# Reading an antibody interface on a Thermaceae antioxidant-family protein

Our target was a Thermaceae protein containing an alkyl hydroperoxide reductase subunit C/thiol-specific antioxidant domain, and our binder was an antibody Fv.

Target sequence: MDLWEHLGFKRMLIVFEPDLNYLKRFQAHLLSLAERDWLVIVVLSPGSPLRLEGALRERVCVLVDHDGTLRLRYQAAPGTSYAVEKNGRVKQIWSSPPTPADILECSA

Starting antibody: VH: QVQLVESGAEVKKPGSSVKVSCKASGGTFSKLRISWVRQAPGQGPEWMGGIIVRSGITKYAPKFQGRVTITADDFAGTVYMELSSLRSEDTAMYYCAKDYYEEGRIYLDVWGKGTTVTVSS VL: QSVLTQPPSVSAAPGQKVTISCSGSSSNIGDNPVSWYQQLPGTAPKLLIYDNNKRASGIPDRFSGSKSGTSATLGITGLQTGDEADYYCGTLDDSSDGIWVFGGGTKLTVL

Computed backbone of the complex, before any changes:
Amino acid sequence: MDLWEHLGFKRMLIVFEPDLNYLKRFQAHLLSLAERDWLVIVVLSPGSPLRLEGALRERVCVLVDHDGTLRLRYQAAPGTSYAVEKNGRVKQIWSSPPTPADILECSA
Amino acid sequence: QVQLVESGAEVKKPGSSVKVSCKASGGTFSKLRISWVRQAPGQGPEWMGGIIVRSGITKYAPKFQGRVTITADDFAGTVYMELSSLRSEDTAMYYCAKDYYEEGRIYLDVWGKGTTVTVSS
Amino acid sequence: QSVLTQPPSVSAAPGQKVTISCSGSSSNIGDNPVSWYQQLPGTAPKLLIYDNNKRASGIPDRFSGSKSGTSATLGITGLQTGDEADYYCGTLDDSSDGIWVFGGGTKLTVL
């Protein structure tokens, strides 16, 4: 899967190296975000132990940054997050993963 | 090198539907994004909609929302566009085209030869 | 009418230069990269220029593109009779939820 595969189709929340507890609590909001055309993309390092199951596996896209190119390009630390409009423009950057309310406010 | 070939020309009556196929070859089908673009006589191209083959996610231009359905068949290596409730204004050349999307760039890099759909009584 | 505005026709002699304009708005050309397509008589469109000014593979450097504000321009130098075609600009339109929009086309005649 390519980071840009959904360009033009979806708004993207790109989250670098989140922990599983964040994703589990975020899970209750995936449907409302999907209804507003948000796609959640999680970017993991190659050695990440994170494994998604159930609804998270079905609704969250996982991308592994095998050579570190994405982390370097976006100067991303764990938790760095980007809201990207459908045209590819970055609307908002967070140093730690945003709440669903932050994302919905960003799209309003 | 991806190649796209649409199905043959069709003549349809008003109120009916048409389903045009777009056979893809020379690449990895699941990585494709396919747009459908039509061109009525004497007019410029008009984007109808597109599909991300891997996920089946579709998007339609508002003008065609509710009348157009785009699907993909992995076994046949083929994308389909169905346009319902046909009118004479739907008479056009219909193209499938490959969306390029890598590195955050979007453009239509490969086009099929097109197929004519004629709607007449 | 087409969302993007192009002149209906342009003409010049072999060896000369022409430009083809494409006018839009801040929601399309202003904020999004422009691509240009050549449609030779009886054929499908073919990509010429992407990302405002980058040539597609195999396109000679006498074809060029540029963008300023809400307008884009295709330039063709050293015109050849084989360049007679319809030329279209295209881009995404943010006001229409990121759908493709195109110009109405410009017919180039090489006299």
């Amino acid at each position: 899967m390519d980071l840009w595969e959904h360009l033009g189709f979806k708004r993207m929340l790109i989250v670098f190296e989140p922990d599983l507890n964040y994703l589990k609590r975020f899970q209750a909001h995936l449907l409302s975000l999907a209804e507003r055309d948000w796609l959640v993309i999680v970017v993991l390092s190659p050695g990440s132990p994170l494994r998604l199951e159930g609804a998270l596996r079905e609704r969250v896209c996982v991308l592994v940054d095998h050579d570190g190119t994405l982390r370097l390009r976006y100067q991303a630390a764990p938790g760095t997050s980007y809201a990207v409009e459908k045209n590819g423009r970055v609307k908002q950057i967070w140093s730690s993963p945003p709440t669903p309310a932050d994302i919905l406010e960003c799209s309003a | 090198q991806v190649q796209l070939v649409e199905s043959g020309a069709e003549v349809k009556k008003p109120g009916s539907s048409v389903k045009v196929s777009c056979k893809a070859s020379g690449g990895t089908f699941s990585k494709l994004r396919i747009s459908w673009v039509r061109q009525a006589p004497g007019q410029g191209p008009e984007w109808m909609g597109g599909i991300i083959v891997r996920s089946g996610i579709t998007k339609y231009a508002p003008k065609f929302q509710g009348r157009v359905t785009i699907t993909a068949d992995d076994f046949a290596g083929t994308v389909y566009m169905e346009l319902s409730s046909l009118r004479s204004e739907d008479t056009a050349m219909y193209y499938c085209a490959k969306d390029y999307y890598e590195e955050g760039r979007i453009y239509l890099d490969v086009w099929g030869k097109g197929t004519t759909v004629t709607v007449s009584s | 009418q087409s969302v993007l505005t192009q002149p209906p026709s342009v003409s010049a002699a072999p060896g000369q230069k022409v430009t083809i304009s494409c006018s839009g708005s801040s929601s399309n050309i202003g904020d999004n990269p422009v691509s240009w397509y050549q449609q030779l008589p009886g054929t499908a469109p073919k990509l010429l220029i992407y990302d405002n000014n980058k040539r597609a593979s195999g396109i000679p450097d006498r074809f060029s593109g540029s963008k300023s504000g809400t307008s884009a321009t295709l330039g063709i130098t050293g015109l050849q009779t084989g360049d007679e075609a319809d030329y279209y600009c295209g881009t995404l339109d943010d006001s229409s939820d990121g759908i493709w929009v195109f110009g109405g086309g410009t017919k180039l005649t090489v006299l």

The site consisted mostly of loops: the target's N-terminal stretch through Lys10, Asp37, and Lys86 through Arg89, with helical Arg73 and Tyr74 alongside. Numbering ran sequentially along each chain, without an antibody scheme.

The structures were modeled, so take every binding effect here as a prediction. Each step was compared with the baseline, the best design up to that point.

## 1. Heavy Arg33Asn and heavy Gly50Tyr

We began with two mutations. Heavy Arg33, in CDR-H1, had hydrogen-bonded to the backbone of target Glu5 and Leu7 and rested against Phe9, which heavy Gly50 only grazed. The variant showed a large loss in predicted affinity, and no reliable pose emerged. Asparagine may have been too short, or tyrosine too bulky; the pair could not tell us which.

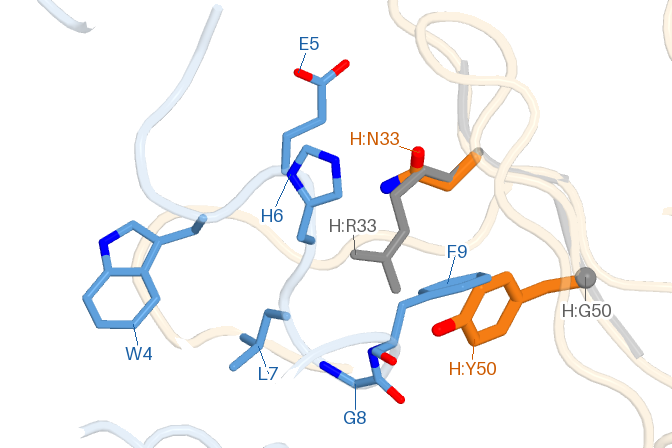
Heavy Arg33Asn and Gly50Tyr overlaid on the earlier pose near target Glu5, Leu7 and Phe9, with old side chains gray, new ones orange and target residues blue. Only one of the repeated predictions is pictured each time, with dashes for its possible hydrogen bonds; some don't hold up in repeat predictions, and the text doesn't count them.

## 2. Heavy Ile57Leu

Heavy Ile57, in CDR-H2, had leaned on target Lys10. As a variant of the baseline, Ile57Leu was predicted to bind equally well and was not kept. Leucine touched both Phe9 and Lys10, suggesting that either hydrophobic shape suited this spot.

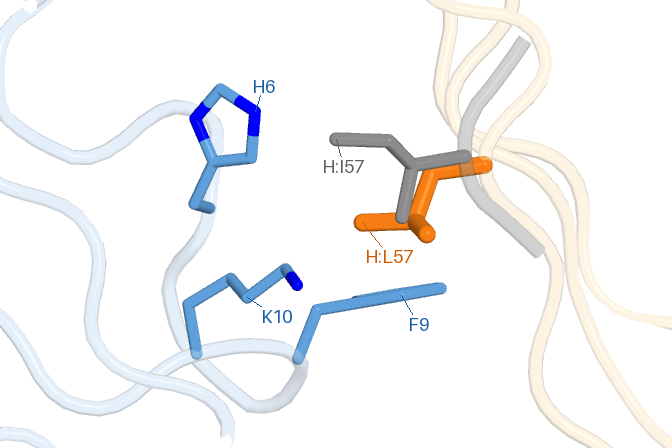
Heavy Ile57Leu with target His6, Phe9 and Lys10.

## 3. Heavy Ile52Ser

In the same loop, heavy Ile52 had packed against target Glu5, His6 and Phe9. With serine there, the modeled grip loosened sharply. The complex had no dependable pose, probably because a small polar side chain could not replace isoleucine's nonpolar surface.

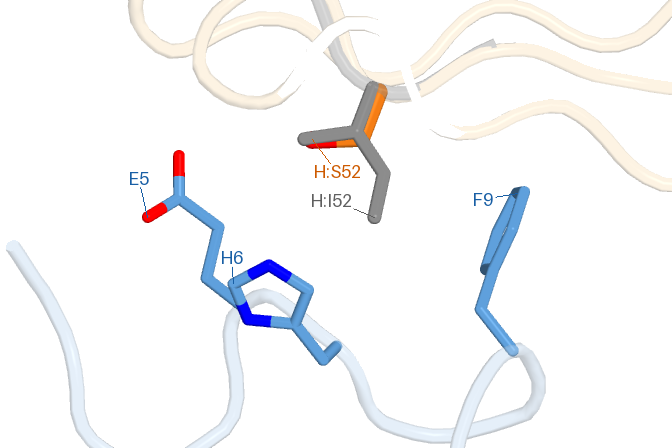
Heavy Ile52Ser overlaid on the earlier pose, with target Glu5, His6 and Phe9.

## 4. Heavy Asp99Lys

Heavy Asp99, in CDR-H3, had only brushed target Phe9. The prediction flagged Asp99Lys as probably far looser than the baseline, and its placement was uncertain. So faint a contact explained little, though reversing the charge might have unsettled the loop.

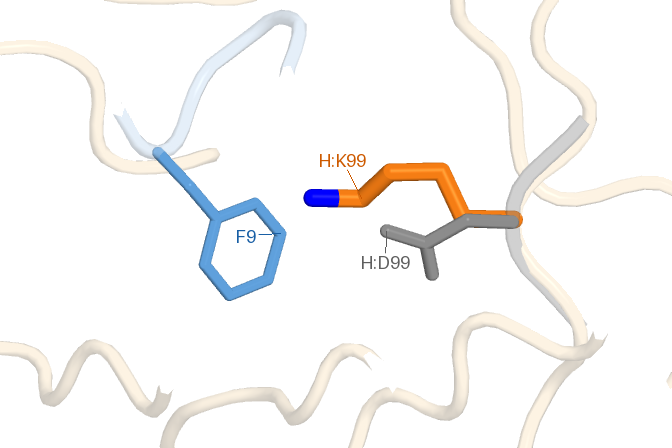
Heavy Asp99Lys overlaid on the earlier pose, with target Phe9.

## 5. Heavy Tyr101Phe

Heavy Tyr101, also in CDR-H3, had lain against target Asp2, Trp4 and Glu5. Tyr101Phe gave parity in predicted affinity, so tyrosine stayed. Phenylalanine preserved all those contacts, suggesting that the ring mattered and the hydroxyl was dispensable.

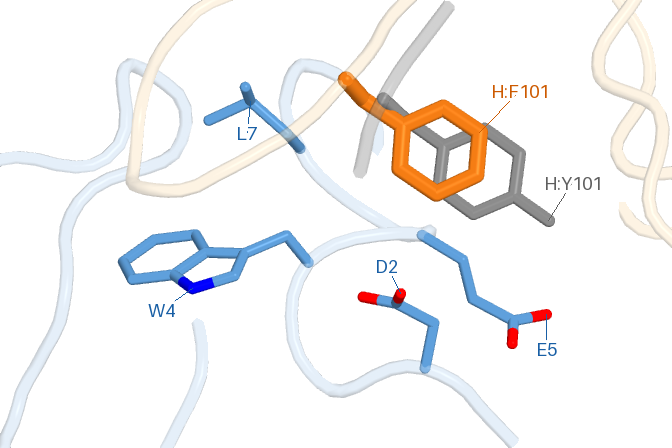
Heavy Tyr101Phe with target Asp2, Trp4 and Glu5.

## 6. Heavy Tyr101His and heavy Glu103Leu

This step changed that same ring together with heavy Glu103, which had skimmed target Trp4. The variant was predicted to be a much weaker binder and found no convincing pose. Histidine's smaller, more polar ring, the missing acid, or both could have been responsible.

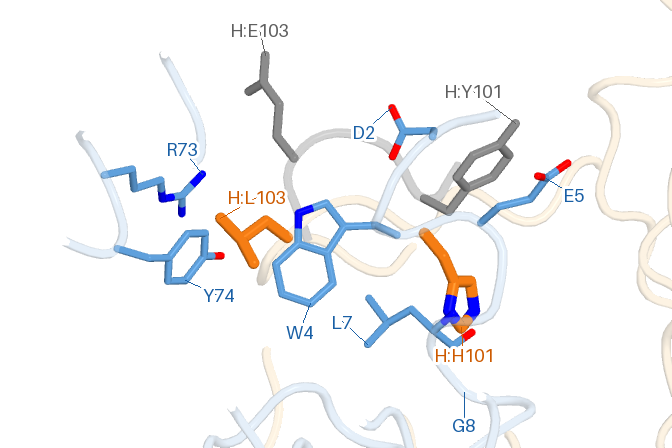
Heavy Tyr101His and Glu103Leu overlaid on the earlier pose, near target Asp2, Trp4, Arg73 and Tyr74.

## 7. Light Trp100Leu

Light Trp100, in CDR-L3, had made no consistent contact with the target. With leucine there, the modeled grip tightened, and this became the baseline. Leucine made no lasting contact either, but light Leu92 now met target Asn87. Removing the bulky ring perhaps let the loop settle differently.

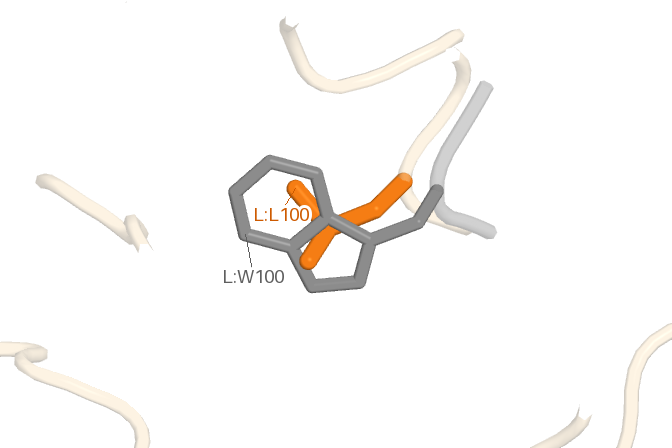
Light Trp100Leu, with no target residue close enough to draw.

## 8. Heavy Lys59Val and light Asp31Glu

Heavy Lys59, in CDR-H2, had hydrogen-bonded to the backbone of target Gly8 and touched Phe9, near the like charge of Lys86. Light Asp31, in CDR-L1, had packed against target Arg89 and formed a salt bridge with it. The pair was flagged as probably much looser in the prediction. Glutamate retained both interactions, while valine kept only the Phe9 contact. That cast suspicion on valine without isolating it.

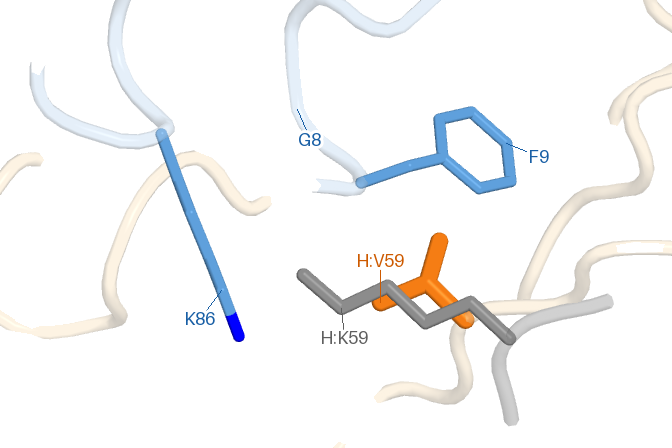
Heavy Lys59Val with target Gly8, Phe9 and Lys86.

## 9. Heavy Arg33Met

Here heavy Arg33, with its backbone hydrogen bonds and Phe9 contact, changed alone. Arg33Met brought a large loss in predicted affinity and left the pose unresolved. Methionine offers length but cannot donate side-chain hydrogen bonds. Like the earlier asparagine variant, this was consistent with a need for both reach and donors.

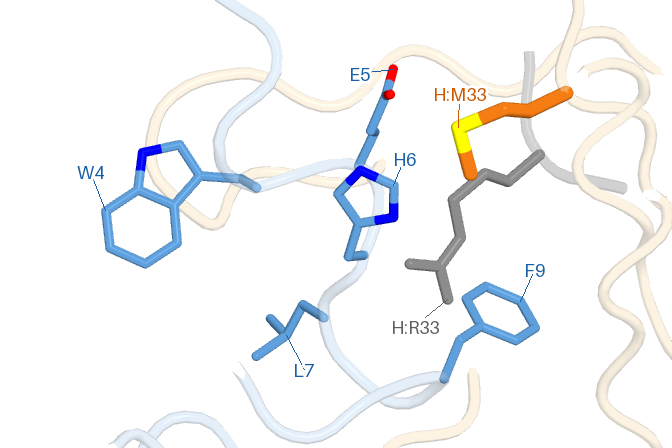
Heavy Arg33Met with target Glu5, Leu7 and Phe9.

## 10. Heavy Tyr101Arg

We returned to heavy Tyr101 and its contacts with target Asp2, Trp4 and Glu5. Tyr101Arg was predicted to be a weaker binder than the baseline. Arginine gave up those contacts and touched Leu7 instead. Despite the nearby acids, this patch apparently preferred a tyrosine or phenylalanine ring to a positive charge.

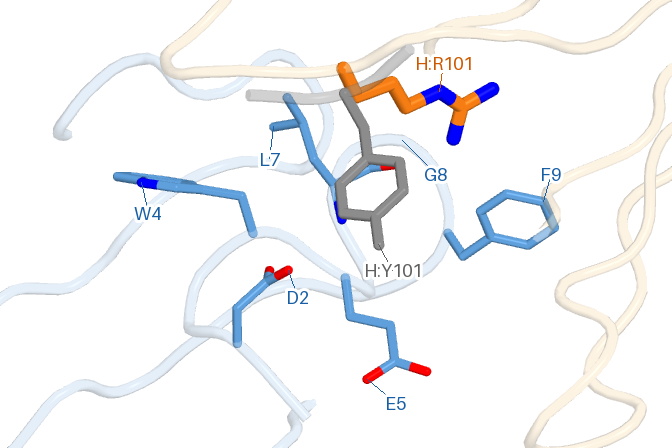
Heavy Tyr101Arg with target Asp2, Trp4, Glu5 and Leu7.

## 11. Heavy Ile57Lys

Heavy Ile57, still resting on target Lys10, next became lysine. The modeled grip loosened greatly, and no trustworthy pose remained. Since leucine had been tolerated, a plausible cause was trading hydrophobic packing for a positive charge beside another.

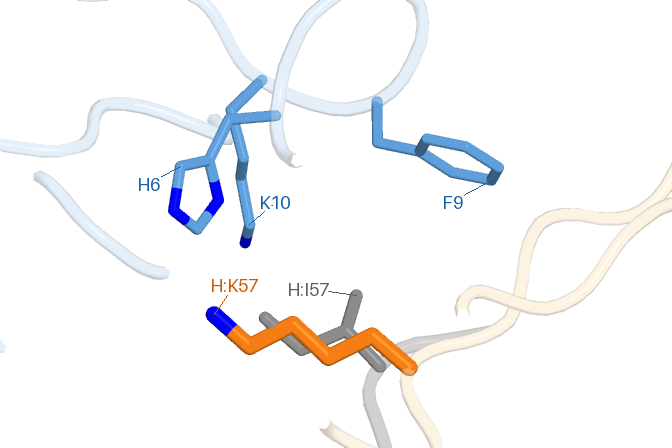
Heavy Ile57Lys with target His6, Phe9 and Lys10.

## 12. Heavy Arg105Leu

Heavy Arg105, in CDR-H3, had just grazed target Leu7. The prediction flagged Arg105Leu as probably tighter, and it joined the baseline. Leucine's contact was equally faint, so packing did not explain the gain. Shedding a charge beside a nonpolar residue may have helped.

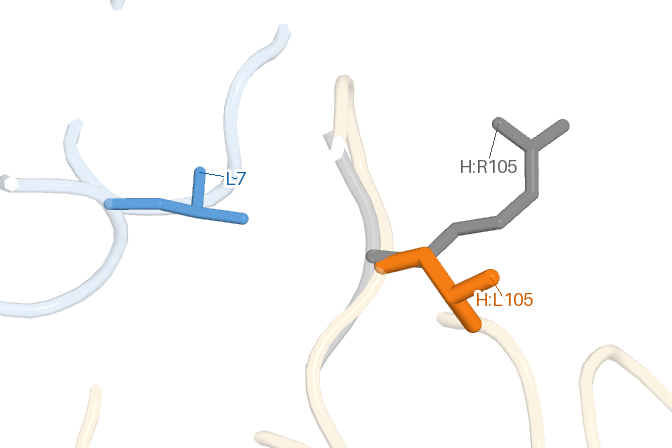
Heavy Arg105Leu with target Leu7.

## 13. Light Asp31Thr

Light Asp31 had maintained its salt bridge with target Arg89. Asp31Thr gave roughly unchanged predicted affinity and was not adopted. Threonine packed against Arg89 without the charge pair, suggesting that this bridge contributed little, or that packing made up for it.

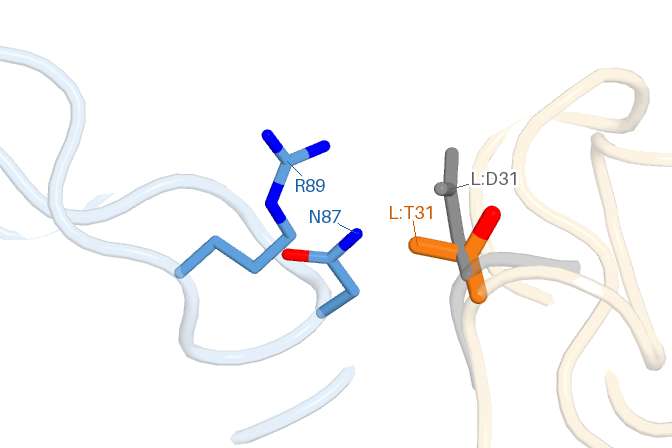
Light Asp31Thr with target Asn87 and Arg89.

## 14. Heavy Lys59Gln

Heavy Lys59 had still been bonding to target Gly8 and touching Phe9, close to Lys86. As a single mutation, Lys59Gln was predicted to make a weaker binder. Glutamine kept the hydrogen bond and the packing while removing the apparent repulsion. The contacts therefore left the preference for lysine unexplained.

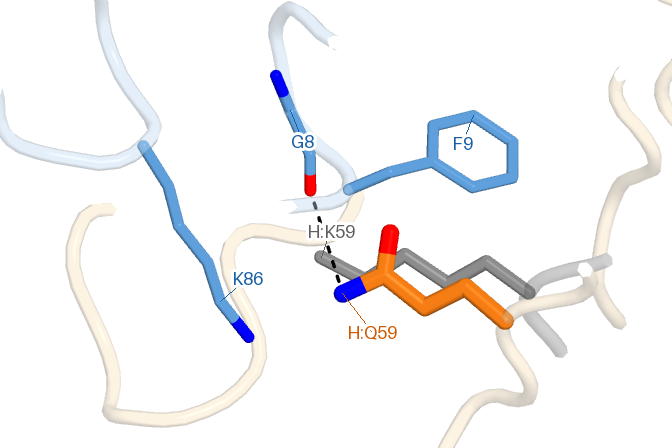
Heavy Lys59Gln with target Gly8, Phe9 and Lys86.

## 15. Heavy Ile57Leu and light Gly98Thr

Heavy Ile57 had packed against target Lys10, and light Gly98, in CDR-L3, had brushed Gly8. With both mutations, the modeled grip tightened, and both entered the baseline.

Heavy Leu57 again reached Phe9 and Lys10. Light Thr98 made no persistent contact, but light Ile99 now packed against target Gly8 and Phe9, while light Asp97 lost its packing on Lys86. Ile57Leu alone had been neutral earlier, so threonine may have helped by reshaping the loop, although it was never tried separately.

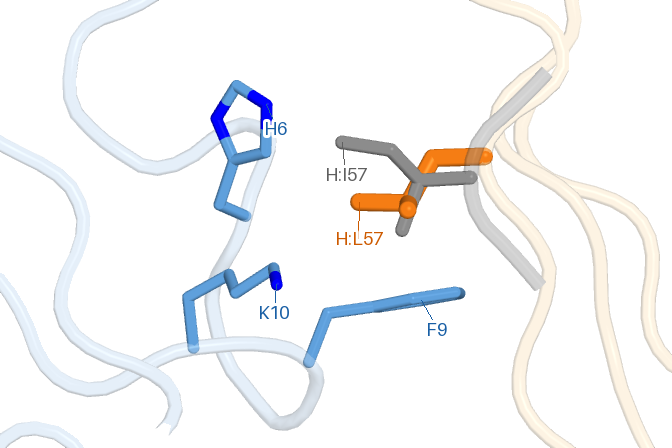
Heavy Ile57Leu with target His6, Phe9 and Lys10.

## 16. Heavy Gly50Leu

Heavy Gly50, in CDR-H2, had been just within reach of target Phe9. The prediction flagged Gly50Leu as probably looser than the baseline. Leucine did pack against Phe9, but heavy Leu57 lost contact with target Lys10. Added bulk seemingly displaced its neighbors, which would also fit the earlier tyrosine variant.

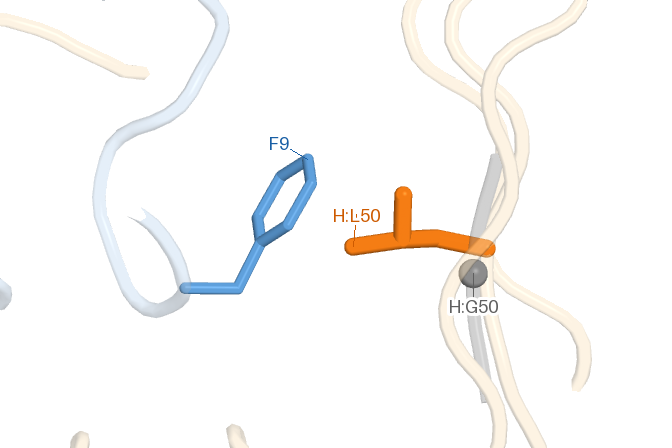
Heavy Gly50Leu with target Phe9.

## 17. Light Asp97Gly

Light Asp97, in CDR-L3, had formed a salt bridge with target Lys86 while sitting near the like charge of Asp37. Asp97Gly produced a loss in predicted affinity. Glycine scarcely reached Lys86, and although light Thr98 now touched it, light Ile99 left target Gly8 and heavy Glu103 lost its contacts with target Trp4 and Tyr74. The bridge probably outweighed the repulsion, though extra loop flexibility could also have contributed.

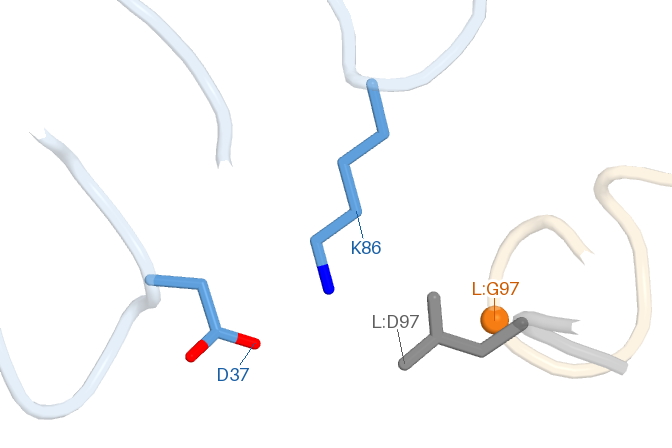
Light Asp97Gly with target Asp37 and Lys86.

## What the predictions favored

The best design came from step 15 and carried heavy Ile57Leu, heavy Arg105Leu, light Gly98Thr and light Trp100Leu. It was predicted to bind far better than the starting antibody, with a confidently modeled interface.

Final antibody: VH: QVQLVESGAEVKKPGSSVKVSCKASGGTFSKLRISWVRQAPGQGPEWMGGIIVRSGLTKYAPKFQGRVTITADDFAGTVYMELSSLRSEDTAMYYCAKDYYEEGLIYLDVWGKGTTVTVSS VL: QSVLTQPPSVSAAPGQKVTISCSGSSSNIGDNPVSWYQQLPGTAPKLLIYDNNKRASGIPDRFSGSKSGTSATLGITGLQTGDEADYYCGTLDDSSDTILVFGGGTKLTVL

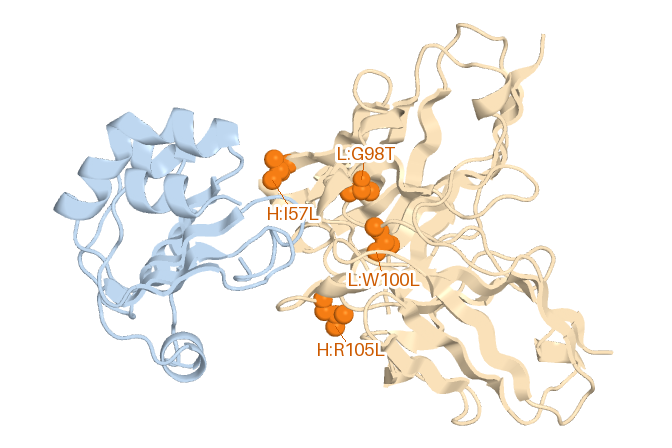
The final complex, with the target pale blue, the binder pale orange and the mutated side chains as orange spheres.

Around the target's N-terminal loop, the predictions favored a long hydrogen-bond donor at heavy 33, isoleucine at heavy 52, isoleucine or leucine at heavy 57, and tyrosine or phenylalanine at heavy 101. They also preferred glycine at heavy 50, aspartate at heavy 99 and lysine at heavy 59, even though that lysine's bond to target Gly8 was absent from the final model.

Toward the target's basic residues, they favored an acid at light 97 for Lys86, while light 31 accepted aspartate or threonine against Arg89. In the final model, heavy Glu103 also paired with target Arg73 and hydrogen-bonded to Tyr74, and light Asn32 and Asp94 hydrogen-bonded to target Asn87, though none of those three was changed alone.

The predicted gains involved positions with little direct contact: leucine at heavy 105 and light 100, and threonine at light 98 in company with heavy Leu57. What the predictions advised against was crowding target Phe9 from heavy 50, stripping away the packing or backbone bonds along that loop, and introducing positive charge at heavy 57, 99 or 101.